The target is a MoaD/ThiS family protein from Pseudomonadota. The site considered here spans a strand, a helical stretch and the neighbouring loops.

Target sequence: MAHIELPSQLSSLVPAQTCFEITASNLKEVFEQIDEIAPMVRSQIFDSTGAIRQFVGLFLDEHQIHEIGHGMQPVRENSRVVIMMAVAGG

Starting nanobody sequence: QVQLQESGGGLVQAGGSLRLSCAASGNSISNYGAGWYRQAPGKEREFVASIGRRGALSYADSVKGRFTISRDNAKNTVYLQMNSLKPEDTAVYYCAVTRRRDLGRESAYDYWGQGTQVTVSS

The predicted pose of the binder on its target:
Amino acid sequence: MAHIELPSQLSSLVPAQTCFEITASNLKEVFEQIDEIAPMVRSQIFDSTGAIRQFVGLFLDEHQIHEIGHGMQPVRENSRVVIMMAVAGG
Amino acid sequence: QVQLQESGGGLVQAGGSLRLSCAASGNSISNYGAGWYRQAPGKEREFVASIGRRGALSYADSVKGRFTISRDNAKNTVYLQMNSLKPEDTAVYYCAVTRRRDLGRESAYDYWGQGTQVTVSS
């Protein structure tokens, strides 16, 4: 299963932890599965146009994804998706 | 229209294991997300684990690596395998299901079981 890590800044939007495991073949499916667990997380990562928000980093297997597009980036068994948020002013 | 019945609770020594079952009746739960919650005496009910209809897994930090949620849609049943049990795991364990998203939010769950007691002695 792919491993998902959310930043601690989003802890109030997730059940009891910022890490979980999902089955997905691409990033589109990753975020669809995140929607099932914690639907408010998507709007913290993407703006209304679908672009990654300022101060948000999205990483797939240690490579930064600068634009998600249609979310067709491949996700493999044991892939690691990490979302980071920079602290403004700090 | 969904009825849930937990089983498999009991008394166990610290370090031991238990497997909880949650049998659903009335309707198939294959299109439901499922979760386990627990309530210790004098505490609020807290999230333990959830499993999405497509198998997404989430665990509370306090149980990660020790507990495993699973489901068998053919048997209409949800399970919680609890290993390396600690006295702080002592609680009444409840299973719940929902068709809604937000599986970690207690208020999203539509149907609840009556609970099964787990007691972990030192």
């Amino acid at each position: 299963m792919a491993h998902i890590e959310l930043p601690s800044q989003l802890s109030s939007l997730v059940p009891a932890q910022t890490c979980f495991e999902i089955t997905a073949s691409n990033l589109k499916e990753v975020f669809e599965q995140i929607d099932e667990i914690a639907p408010m997380v998507r709007s913290q990562i993407f703006d209304s146009t679908g672009a990654i928000r300022q101060f948000v980093g999205l990483f797939l297997d240690e490579h930064q994804i600068h634009e998600i597009g249609h979310g067709m980036q491949p996700v493999r068994e044991n892939s690691r998706v990490v979302i980071m948020m920079a602290v403004a002013g700090g | 229209q969904v009825q849930l019945q937990e089983s498999g609770g009991g008394l166990v020594q610290a370090g031991g294991s238990l497997r909880l079952s949650c049998a659903a009746s009335g309707n198939s739960i294959s299109n439901y997300g499922a979760g386990w919650y627990r309530q210790a005496p004098g505490k609020e009910r807290e999230f333990v684990a959830s499993i999405g209809r497509r198998g997404a897994l989430s665990y509370a930090d306090s149980v990660k690596g020790r507990f495993t949620i699973s489901r068998d849609n053919a048997k209409n049943t949800v399970y919680l395998q609890m290993n390396s049990l600690k006295p702080e795991d002592t609680a009444v364990y409840y299973c719940a299901v929902t068709r809604r998203r937000d599986l970690g939010r207690e208020s999203a769950y539509d149907y609840w079981g009556q609970g099964t007691q787990v007691t972990v002695s030192s």

Nothing here is measured: every structure and outcome is a computed prediction. Each variant makes one change to the working design, the best binder so far. Residues are numbered sequentially along each chain, not by an antibody scheme.

## D102W

Q: True or false: D102W, in CDR3, weakens predicted binding?

A: True, it weakens. A large aromatic ring replaces a small acid, but neither the starting nanobody nor this variant docks reliably, so contacts offer no explanation.

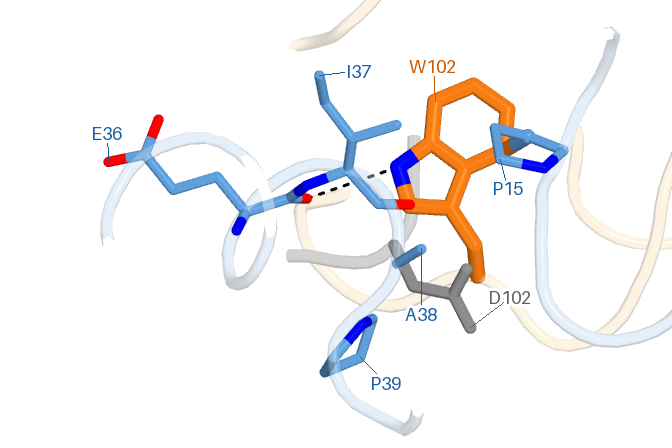
D102W, with the old side chain gray, the new one orange, and target P15, E36, I37, A38 and P39 blue. Only one of the repeated predictions is pictured each time, with dashes for its possible hydrogen bonds; the text goes by what most predictions agree on, which may be fewer bonds.

## G52K

Q: Could G52K, in CDR2, cost the binder some of its modelled grip?

A: Yes, the predicted grip loosens. Flexible glycine becomes a long, positive lysine, and the binder's placement stays uncertain.

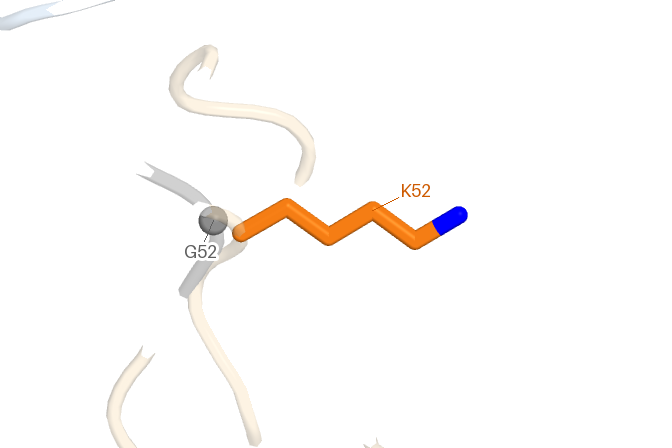
G52K, with the old binder overlaid on the new pose.

## R101F

Q: Is R101F, in CDR3, an upgrade?

A: No, a predicted downgrade. Trading a positive charge for a hydrophobic ring yields no dependable interface to inspect.

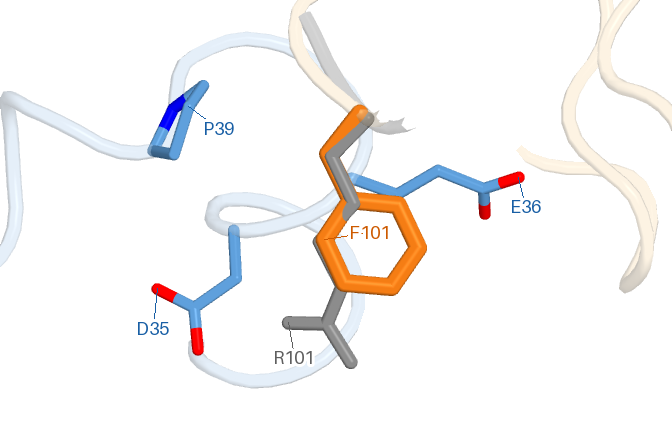
R101F with target D35, E36 and P39.

## L57F

Q: Is the L57F variant predicted to bind more strongly?

A: No, it appears to bind more weakly. This CDR2 side chain stays hydrophobic but grows bulkier, and docking remains unresolved.

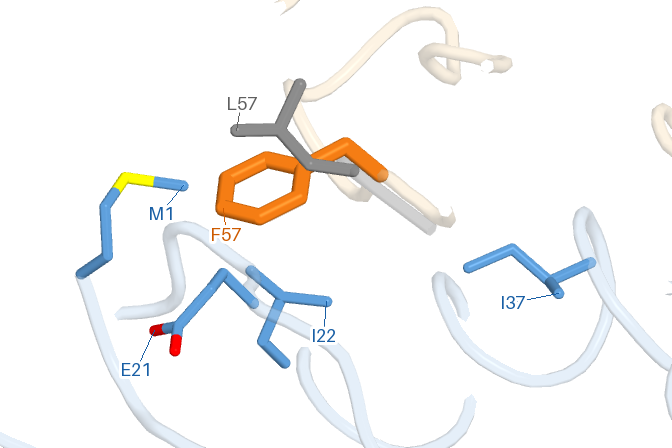
L57F with target M1, E21, I22 and I37.

## D102T

Q: Does D102T favour or disfavour predicted binding?

A: It disfavours it. Small, polar threonine and bulky tryptophan both fare worse than aspartate, so the charge may matter, though no trustworthy pose supports this.

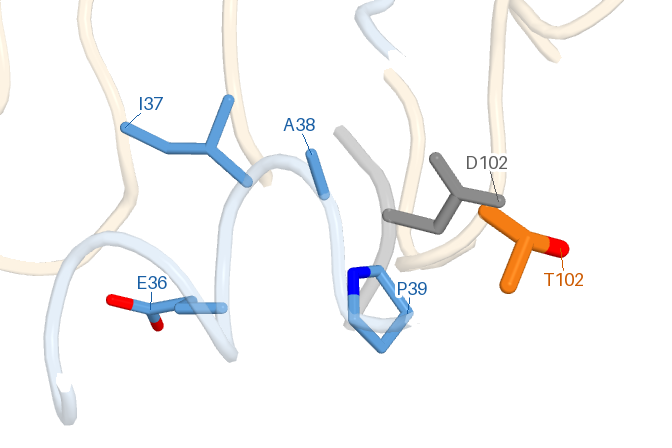
D102T with target E36, I37, A38 and P39.

## L103H

Q: True or false: L103H, in CDR3, makes a weaker binder in the model?

A: True, it is predicted to be weaker. A polar ring replaces a greasy side chain, with the placement again too uncertain to explain the loss.

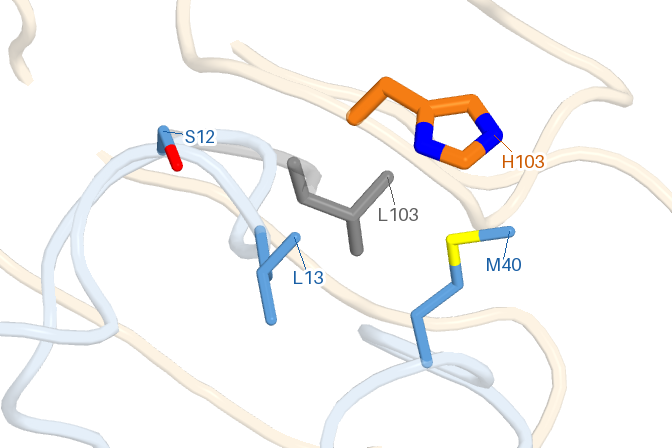
L103H with target S12, L13 and M40, the old binder overlaid on the new pose.

## A56I

Q: Could A56I, in CDR2, cost the binder some predicted grip?

A: Yes, the computed grip loosens. The added branched bulk does not settle the binder onto the target. The starting sequence remains the working design.

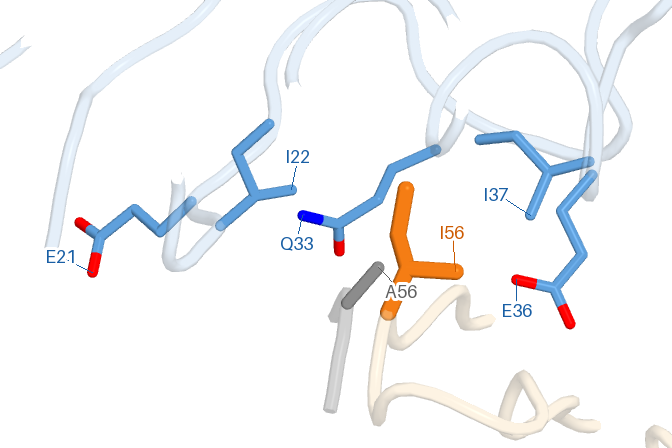
A56I with target E21, I22, Q33, E36 and I37.

## G104L

Q: Is G104L, in CDR3, an upgrade?

A: Yes, a predicted upgrade, and it enters the working design. The binder now takes a credible pose, with its L104 resting against target V14, Q17, F20 and I37. Leucine probably anchors the loop in this largely hydrophobic patch, where glycine has no side chain to offer.

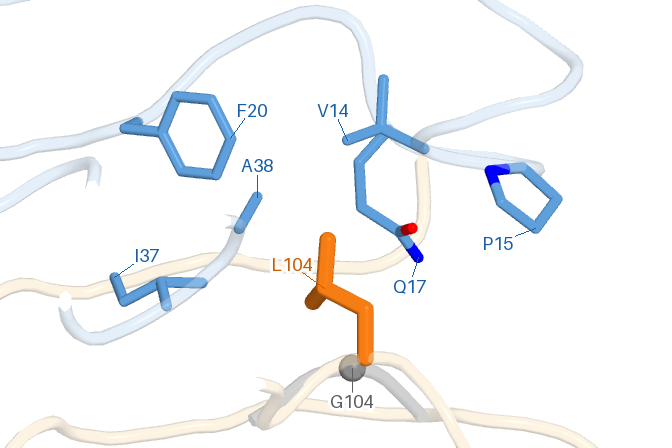
G104L with target V14, P15, Q17, F20, I37 and A38.

## A56N

Q: Is the A56N variant predicted to bind more strongly?

A: No, it appears comparable, so alanine stays. Binder A56 touches target Q33 and I37, whereas asparagine keeps only I37. Elsewhere, binder Y59 gains a backbone-to-backbone hydrogen bond with target C19, and binder D61 and L104 reach target Q17 and P15 respectively, while binder L103 stops packing against target I37. Gains and losses may cancel.

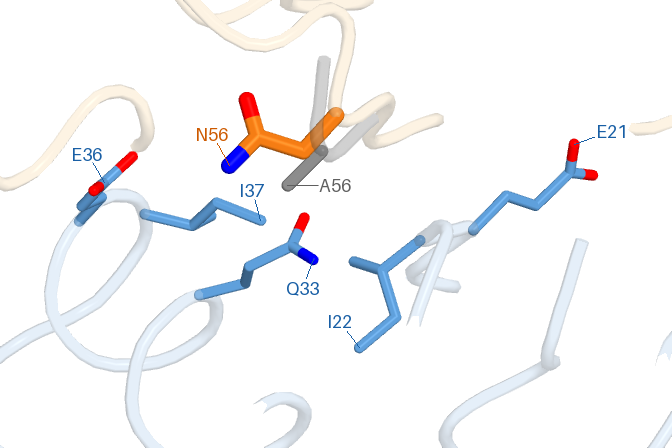
A56N with target E21, I22, Q33, E36 and I37.

## L104Y

Q: Does L104Y favour or disfavour modelled binding?

A: It disfavours it, and leucine stays. The arrangement against target V14, Q17, F20 and I37 gives way to uncertain docking. Tyrosine may be too large, rigid or polar for the patch that leucine fits.

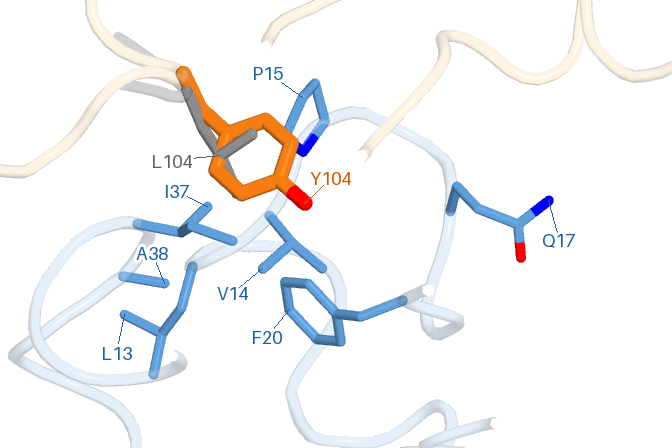
L104Y with target V14, P15, Q17, F20 and I37.

## L57I

Q: True or false: L57I weakens predicted binding?

A: False; it barely shifts, and leucine is retained. Isoleucine loses packing against target E21 but keeps the contact with target M1 and the main-chain hydrogen bond to E21. That bond needs no side-chain atoms, which may explain why a similarly sized residue is tolerated.

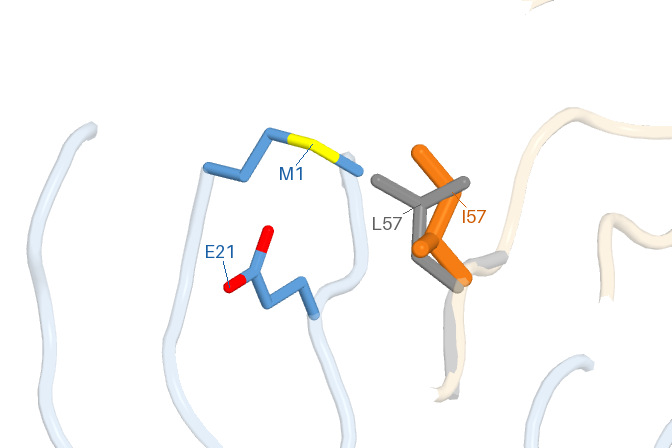
L57I with target M1 and E21.

## S50D

Q: Could S50D, in CDR2, cost the binder some modelled grip?

A: Yes, the predicted grip loosens sharply, and the change is dropped. Serine only grazes target I37, yet with aspartate the binder no longer docks reliably. Burying a charge beside a hydrophobic residue is a plausible cause.

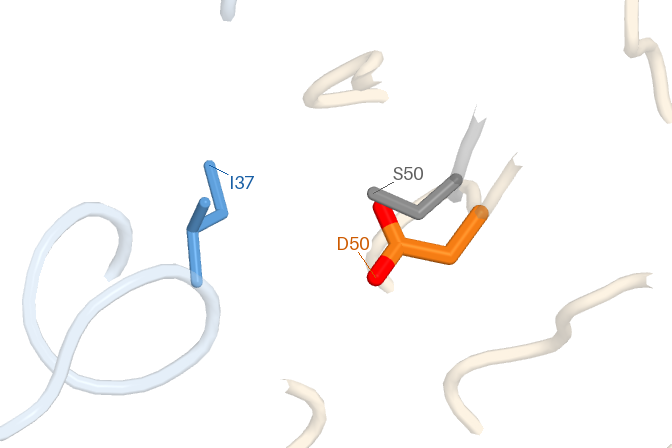
S50D with target I37.

## R54K

Q: Is R54K, in CDR2, an upgrade?

A: No, more of a predicted sidegrade, so arginine stays. Binder R54 forms salt bridges with target E32 and E36 and lies against Q33 and E36, while lysine holds no consistent contact. The contacts do not explain the even result; perhaps these bridges contribute little in competition with water.

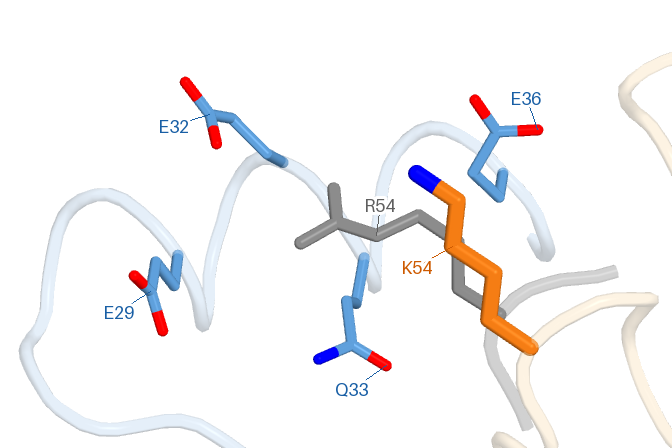
R54K with target E29, E32, Q33 and E36.

## Y59H

Q: Is the Y59H variant predicted to bind more strongly?

A: Yes, it appears to, and this CDR2 change is carried forward. Tyrosine merely brushes target A16 and Q17, whereas the histidine residue makes a backbone hydrogen bond with Q17. The smaller ring may allow a closer approach to this target loop.

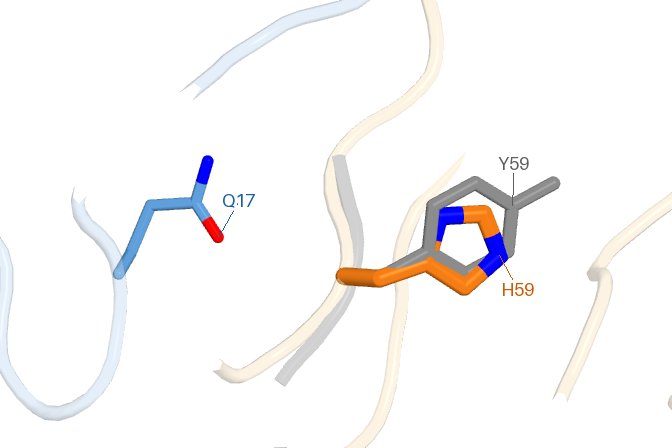
Y59H with target Q17.

## G52S

Q: Does G52S favour or disfavour computed binding?

A: It favours it, and joins the working design. Glycine has no lasting contact, and serine only skims target E36, but the neighbouring binder R53 gains a salt bridge to that glutamate. The benefit may be indirect: a small side chain could steady CDR2 where the long lysine, tried in the starting design, might not fit.

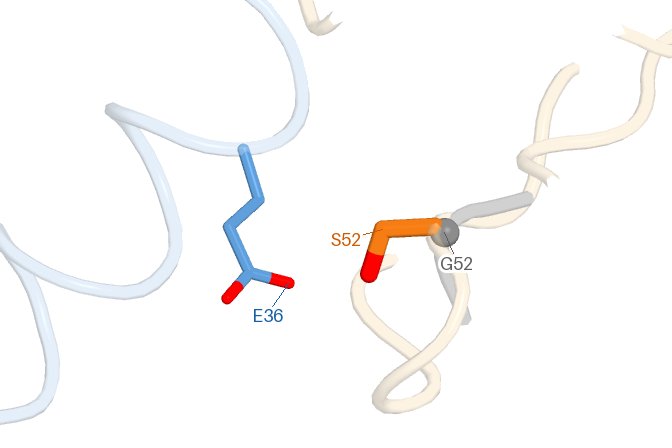
G52S with target E36.

## S58A

Q: True or false: S58A, in CDR2, weakens predicted binding?

A: False, predicted binding strengthens, and the change is kept. Serine hydrogen-bonds to target Q17 and sits against target F20. Alanine gives up the bond, keeps F20 and adds target I37. A nonpolar side chain probably suits these two hydrophobic residues well enough to outweigh the lost bond.

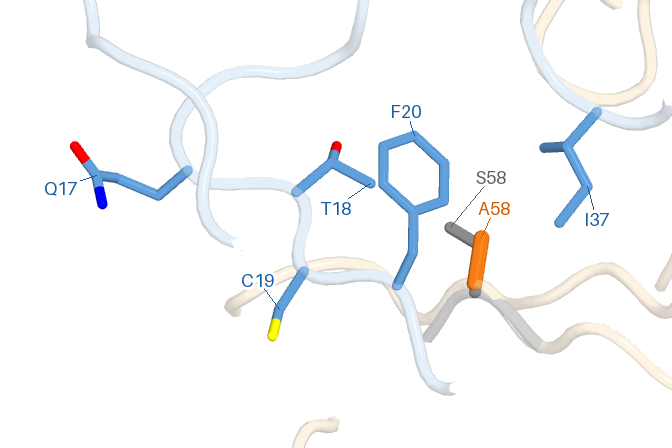
S58A with target Q17, T18, C19, F20 and I37.

## What the target wants

The best design is G52S+S58A+Y59H+G104L. It is predicted to be far better than the start, although confidence in its interface is only moderate.

Final sequence: QVQLQESGGGLVQAGGSLRLSCAASGNSISNYGAGWYRQAPGKEREFVASISRRGALAHADSVKGRFTISRDNAKNTVYLQMNSLKPEDTAVYYCAVTRRRDLLRESAYDYWGQGTQVTVSS

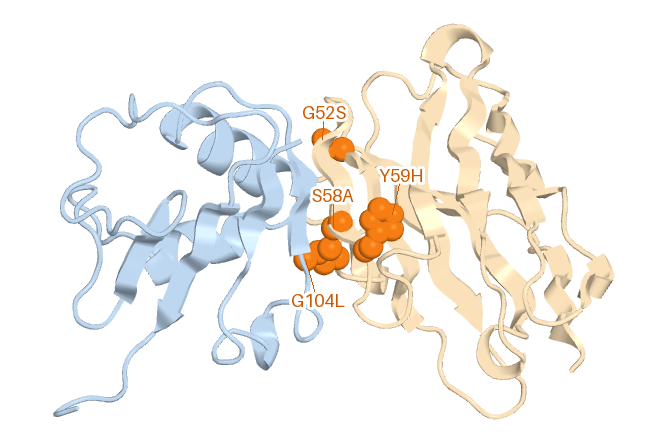
The final complex, with the target pale blue, the binder pale orange and the side chains that differ from the start as orange spheres.

The predictions favour covering the hydrophobic surface around target F20 and I37 from two loops. In CDR3, a medium-sized aliphatic residue, L104, nestles against target V14, P15, F20 and I37. Beside it, binder L103 meets target I37 through both packing and a main-chain hydrogen bond. In CDR2, small nonpolar residues fit: binder A58 touches target F20 and I37, and binder A56 touches I37.

Along the target's strand, binder L57 pairs its backbone with target E21 and leans on M1 and E21; isoleucine does about as well. At the helical side, binder R54 forms a salt bridge with target E36, though lysine is comparable without it, and binder R101 and D102 contact target E36 and P39 respectively. The binder's framework residues D61 and K64 add untested contacts with target Q17 and C19.

The model also prefers serine at binder position 52 and histidine at 59. However, neither the R53 salt bridge nor the H59 hydrogen bond is among the final binder's steady contacts, so the reasons remain tentative.

Above all, the predictions argue against aspartate at binder position 50, and they disfavour both glycine and tyrosine at 104. Lysine at 52, isoleucine at 56, phenylalanine at 57 and the replacements tried at 101 to 103 also fare worse, but only in a binder without a settled pose, which makes them less certain warnings.